Designing a minibinder against a Streptomyces STAS domain protein

An arginine stands out at one end of the binding site on this STAS domain-containing protein from an unclassified Streptomyces. From it, a largely nonpolar helical surface leads to loops bearing aspartates. The binder is a 68-residue minibinder with two helices. All structures here are predicted, and every effect on binding is a computed judgment of the interface, not a measurement.

Target sequence: MGEATWVRTLPDLDGTRVIVCSGELDTATAGPLREALKAAELDGVDKTVVDLASVTFADSSLLNTLVQAHRRQRLVVVGPYHPQLSRLFQVTGTDIFFDPMRD

Starting binder sequence: SSMTDEQLFIILGRMIAPQEARIEEAKAEGTASPSQLRALQKDLDKLQRDHEEQAEELRRERRRRGRQ

Modelled complex:
Amino acid sequence: MGEATWVRTLPDLDGTRVIVCSGELDTATAGPLREALKAAELDGVDKTVVDLASVTFADSSLLNTLVQAHRRQRLVVVGPYHPQLSRLFQVTGTDIFFDPMRD
Amino acid sequence: SSMTDEQLFIILGRMIAPQEARIEEAKAEGTASPSQLRALQKDLDKLQRDHEEQAEELRRERRRRGRQ
């Protein structure tokens, strides 16, 4: 495990807030993501983007965080996704919402 | 596309088994400390609670529609 886990919020652009995540996102490491999603909701941004392209693992509890945020704000989750994450989306049925490139 | 209350119920239910499997794997391999196992269990408890709360919401909605 040489890769650092982090979450970073980029400056807003045209009402869009981008939250970039890297590494393994689970209960121990997802606090900053939950905080960033809550801040975007409270700030009333037009769209929140969560970039998971550098994420190598996420668990069901973190996926629930994304699901609840999706219902509370305009949320777009983007990849490309690590295979583990694509599989989690598929088995839960969340790929309909979080994998928009699957035309 | 927006997620319906029915879709949310199904999705939350499907999250439970992968989390249960994660806990059992961590126990079997000895890869997690007691505090990490407690955190994983707390997450499972939250998923189960969220799933049951959604089940209750759907039951309330069905009762309202059934009165139509």

At the start, binder M3, D5 and L8 gather around that arginine, target R71. Binder M15 lies in the middle of the site, and binder R22 pairs with target D26 and D59. Each variant is made from the best design so far, called the reference, and compared with it.

Problem. What does R14K, in the binder's first helix, do to the starting design?

Solution. Predicted affinity increases, and this variant becomes the reference. Lysine rests against target T92 just as arginine does, keeping the positive charge in a smaller end group. The unchanged contact does not explain the gain.

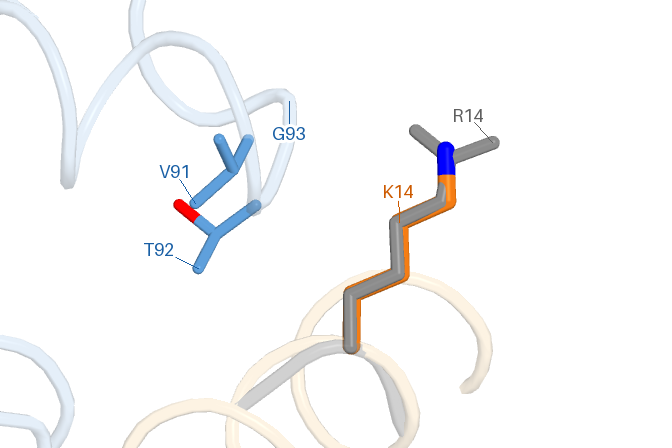
R14K is shown with the old side chain in gray, the new one in orange, and target V91, T92 and G93 in blue. These views use one predicted model apiece and draw its polar contacts as dashes; only those that persist from model to model count as bonds in the text.

Problem. M3I+M15L replaces two flexible methionines with branched side chains. How does it compare?

Solution. The variant is expected to be a weaker binder and is set aside. In the binder's opening loop, I3 keeps methionine's contacts with target V67, H70, R71 and F97. In the first helix, L15 gives up target V67 and leans against S60 and T92. The shift is suggestive, but this pair alone cannot separate the two mutations.

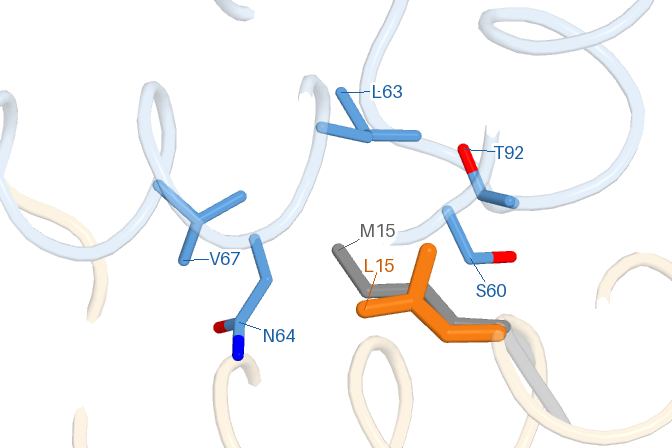
M15L is shown with target S60, L63, N64, V67 and T92.

Problem. What happens with M15L alone?

Solution. Predicted affinity is lower, so the reference keeps M15. Leucine preserves the backbone hydrogen bond to target S60 but again trades V67 for T92. In this background, methionine's longer reach may fit the middle of the site better.

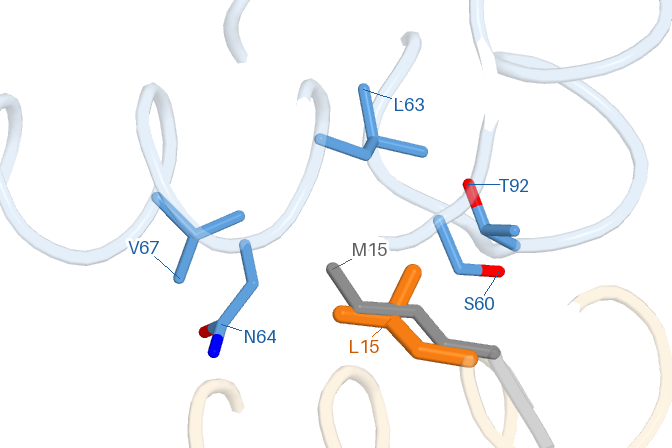
M15L alone appears among target S60, L63, N64, V67 and T92.

Problem. How does A17V+D43G, with one mutation in each helix, fare?

Solution. The pair is predicted to be deleterious and is dropped. Binder position 17 has no lasting target contact in either form. G43 hydrogen bonds to target T27 through backbone but loses aspartate's packing there, and binder R22 loses its salt bridge to target D59. Glycine may also loosen the helix, though neither mutation is isolated.

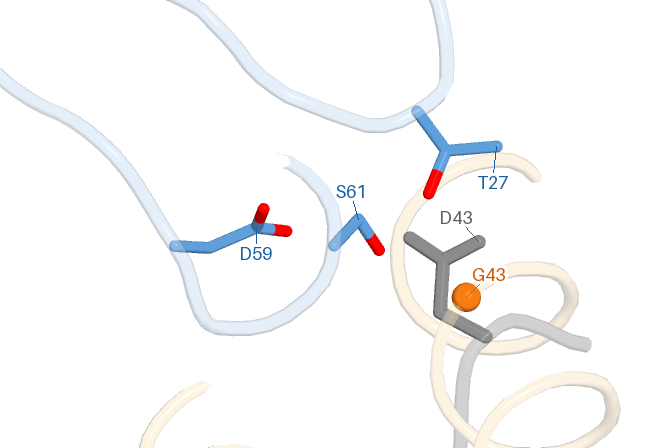
D43G is shown beside target T27, D59 and S61.

Problem. M3I+R22Y alters both ends of the interface. What follows?

Solution. Predicted affinity is higher, and both mutations enter the reference. I3 keeps methionine's contacts, including the backbone hydrogen bond to target R71. Y22 gives up arginine's salt bridges to target D26 and D59, but hydrogen bonds to D26 and still lies against F57 and D59. New hydrogen bonds link binder Q19 to target D59 and binder T4 to target R71. Those salt bridges thus seem replaceable, although the gain belongs to the pair.

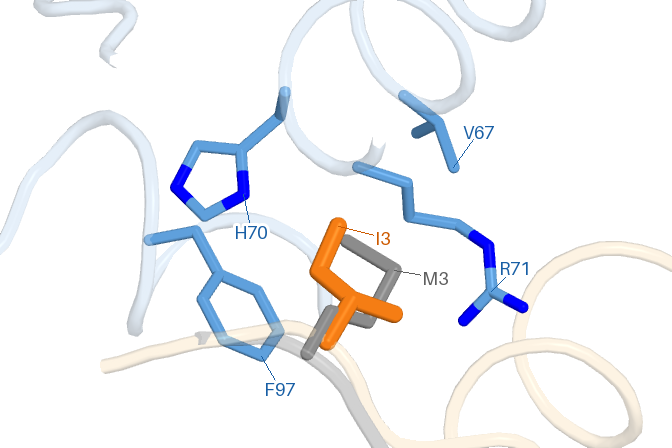
M3I is shown with target V67, H70, R71 and F97.

Problem. What is the effect of S1N, at the binder's amino terminus?

Solution. It is predicted to be neutral, and the reference keeps serine. Either residue only grazes target H70 and F97, so exchanging one small polar side chain for another probably has little to act on.

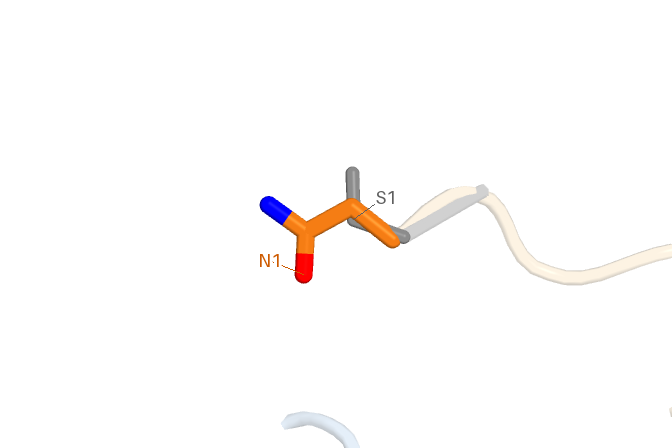
S1N is shown with no target residue near enough to draw.

Problem. K14F+D50A exchanges two charged residues for nonpolar ones. How does binding respond?

Solution. Predicted affinity decreases sharply, and the variant is discarded. In the reference, binder K14 lies against target T92, while binder D50 just brushes target N64. The variant cannot be placed reliably on the target, so its contacts cannot show which mutation does the harm.

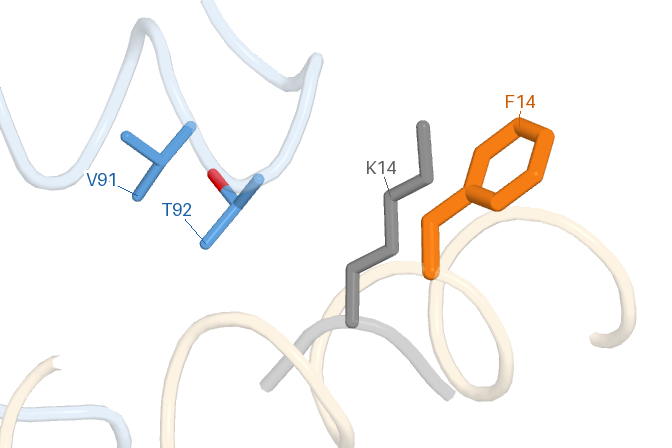
K14F is shown near target V91 and T92.

Problem. What does Q19H do in the first helix?

Solution. The variant is expected to be a much weaker binder, so Q19 stays. Glutamine hydrogen bonds to target D59 and the backbone of S60, whereas histidine hardly meets either. Binder Y22 also loses its hydrogen bond to target D26, and binder P18 leaves target L88. A rigid ring probably cannot place its polar atoms where the flexible amide does.

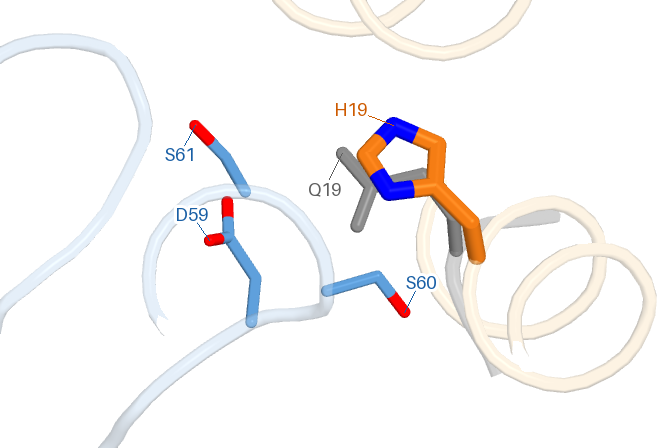
Q19H is shown with target D59, S60 and S61.

Problem. How does M15L+Q36Y compare with the reference?

Solution. It is predicted to be beneficial, and both mutations are carried forward. L15 again exchanges target V67 for T92. In the second helix, Q36 has no consistent partner, but Y36 hydrogen bonds to target D26 and covers D26, T27 and A28. Binder A39 and L40 also settle against target T27. Since M15L alone is unfavorable earlier, tyrosine is a plausible source of the gain, but it is not tested alone and the background has changed.

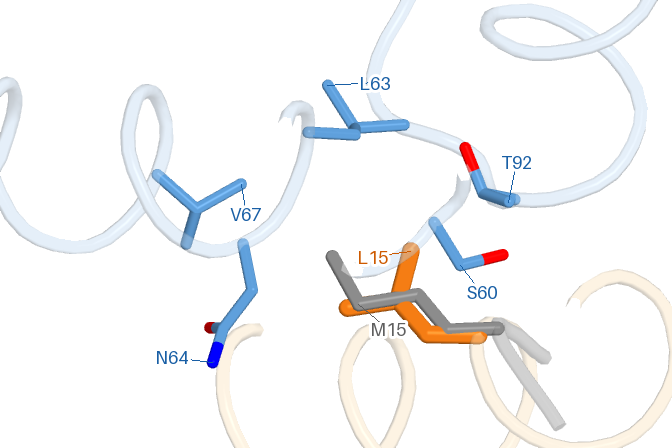
M15L is drawn against target S60, L63, N64, V67 and T92.

Problem. What follows from D5V, near the start of the first helix?

Solution. Predicted affinity is far lower, and D5 is retained. Aspartate forms a salt bridge with target R71, which uncharged valine cannot make. No dependable bound arrangement emerges for the variant, suggesting that this charge pair helps hold the helix in place.

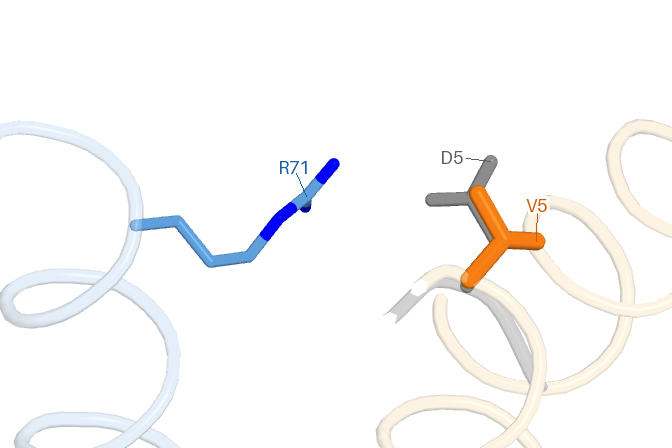
D5V is shown beside target R71.

Problem. P18T replaces a proline within the first helix. What is the result?

Solution. The mutation is predicted to be strongly deleterious and is not kept. Proline sits against target L88, while threonine only skims S60, L88, V91 and T92. Neighboring binder Q19 loses its hydrogen bonds to target D59 and S60. Proline may supply both a nonpolar contact and a local helix shape that positions Q19.

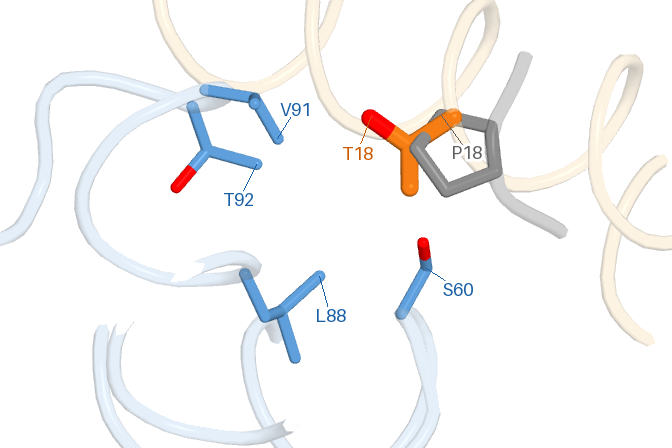
P18T is shown with target S60, L88, V91 and T92.

Problem. How does the interface take L8S, which puts a hydroxyl in the first helix?

Solution. Predicted affinity decreases greatly, so L8 remains. Serine still contacts target R71 and adds a hydrogen bond to target Q68. However, the backbone hydrogen bond of binder I3 moves from target R71 to H70, and binder Y22 loses target D26. Leucine's bulk probably seats the helix in a way that a new polar contact cannot replace.

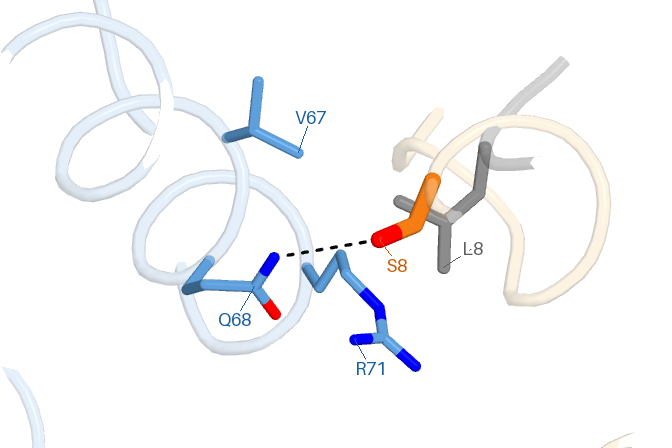
L8S is shown near target V67, Q68 and R71.

Problem. I3A+Y36R shortens a loop side chain and brings a positive charge near target D26. How does it fare?

Solution. A much weaker binder is expected, and neither mutation is kept. A3 loses isoleucine's contacts with target V67, H70, R71 and F97, only grazing I96, and binder D5 loses its salt bridge to R71. R36 forms a salt bridge with target D26 but no longer covers that loop as tyrosine does. Packing is lost at both ends, so either mutation could be responsible.

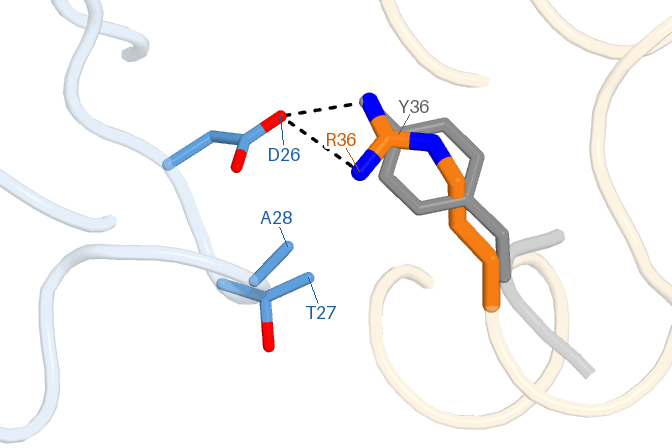
Y36R is shown with target D26, T27 and A28.

Problem. What does S2T+D50E, which adds a carbon to each side chain, do?

Solution. Predicted affinity is about the same, and the reference stands. Binder T2, like serine, makes only glancing contact with target H70 and F97. E50 keeps the hydrogen bond to target N64, which appears to accept either length of acidic side chain.

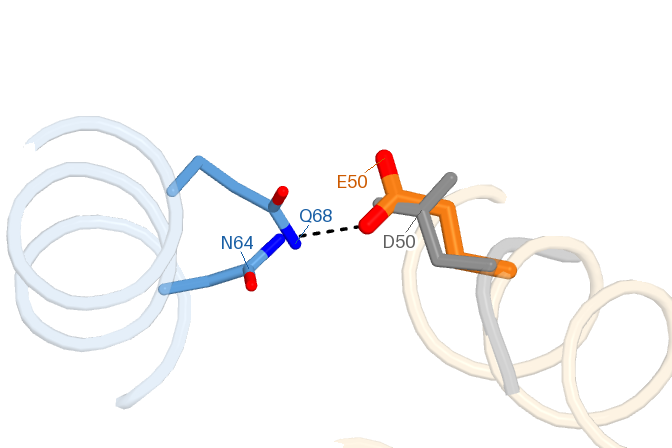
D50E is shown beside target N64 and Q68.

Problem. What is the outcome of L8N+I11K, on adjacent turns of the first helix?

Solution. The pair is predicted to be highly deleterious and is dropped. In the reference, binder L8 lies against target R71 and binder I11 against target T94. The variant has no trustworthy placement on the target. Polar groups probably suit this nonpolar face of the helix poorly, though their separate effects are unknown.

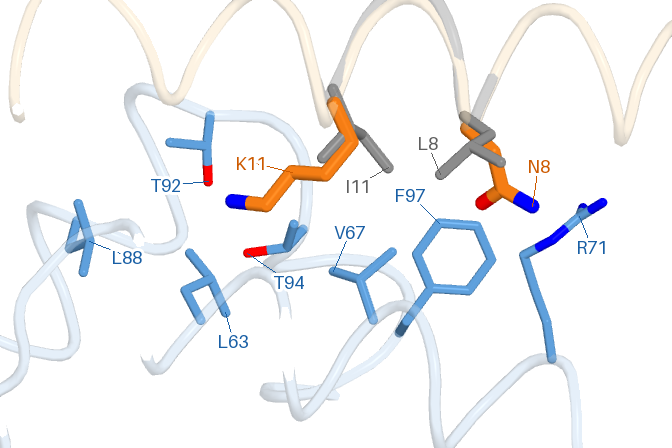
L8N+I11K is laid onto the reference's pose, with target L63, V67, R71, L88, T92, T94 and F97.

Problem. A39I+L40I puts two isoleucines in the second helix. How does it compare?

Solution. Predicted affinity is much lower, leaving the reference unchanged. I39 still meets target T27, but I40 loses leucine's contact with it. Binder Q19 also loses its hydrogen bond to target D59, and binder Y22 its packing against target D26. Added bulk at 39 or altered branching at 40 may disturb the fit against the target's loops.

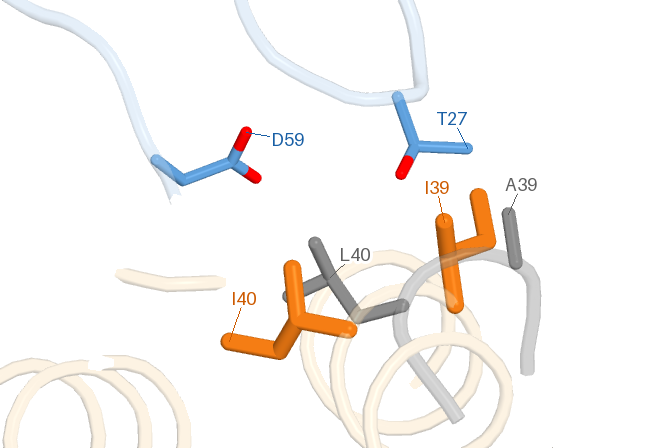
A39I+L40I is shown with target T27 and D59.

Problem. K14R+D43G restores the starting arginine and removes an acidic side chain. What happens?

Solution. Predicted affinity decreases, and the variant is set aside. R14 touches target T92 as lysine does. G43 removes a negative charge near target D59 but forfeits hydrogen bonds to target T27 and S61. Both mutations may contribute, since K14R reverses an earlier gain and D43G appears in another unfavorable pair.

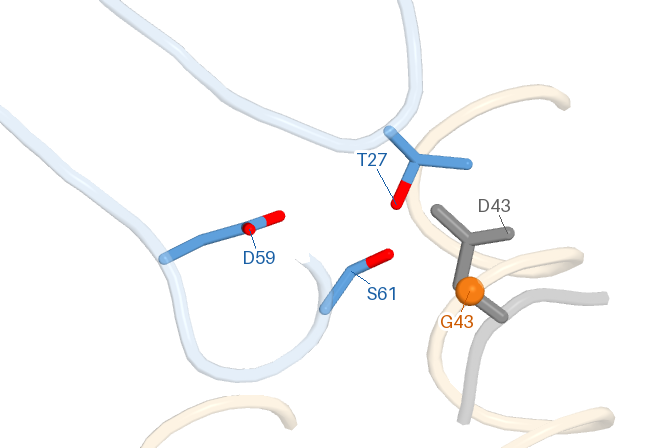
D43G is drawn with target T27, D59 and S61.

The best design overall carries M3I+R14K+M15L+R22Y+Q36Y. Its predicted affinity is far higher than that of the starting design, and its interface is modelled with confidence.

Final binder sequence: SSITDEQLFIILGKLIAPQEAYIEEAKAEGTASPSYLRALQKDLDKLQRDHEEQAEELRRERRRRGRQ

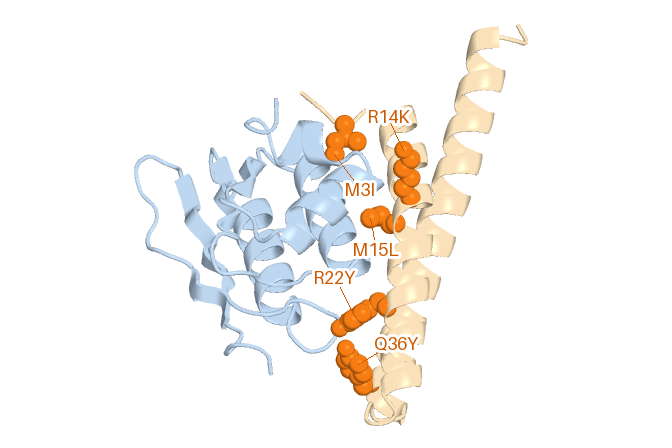
The whole final complex shows the target in pale blue and the binder in pale orange, with side chains that differ from the start as orange spheres.

The predictions favor a binder that holds both ends of this site. Around target R71, they favor a sizeable nonpolar residue at binder position 3, an acid at 5 and leucine at 8. Across the middle, binder I11, K14, L15 and P18 lie against the target's helices, with lysine preferred over arginine at 14. Leucine at 15 comes through only alongside Y36, so it is not a preference in itself.

At the target's acidic loops, the predictions favor uncharged side chains that both pack and hydrogen bond: binder Q19, Y22 and Y36. Binder A39, L40 and D43 support them against target T27, while binder positions 1, 2 and 50 tolerate conservative mutations. The modelled results argue against removing the charge at 5, putting small polar residues at 8, or replacing P18 with threonine or Q19 with histidine. Less directly, the paired mutations argue against alanine at 3 with arginine at 36, lysine at 11, phenylalanine at 14 with alanine at 50, isoleucines at 39 and 40, and glycine at 43.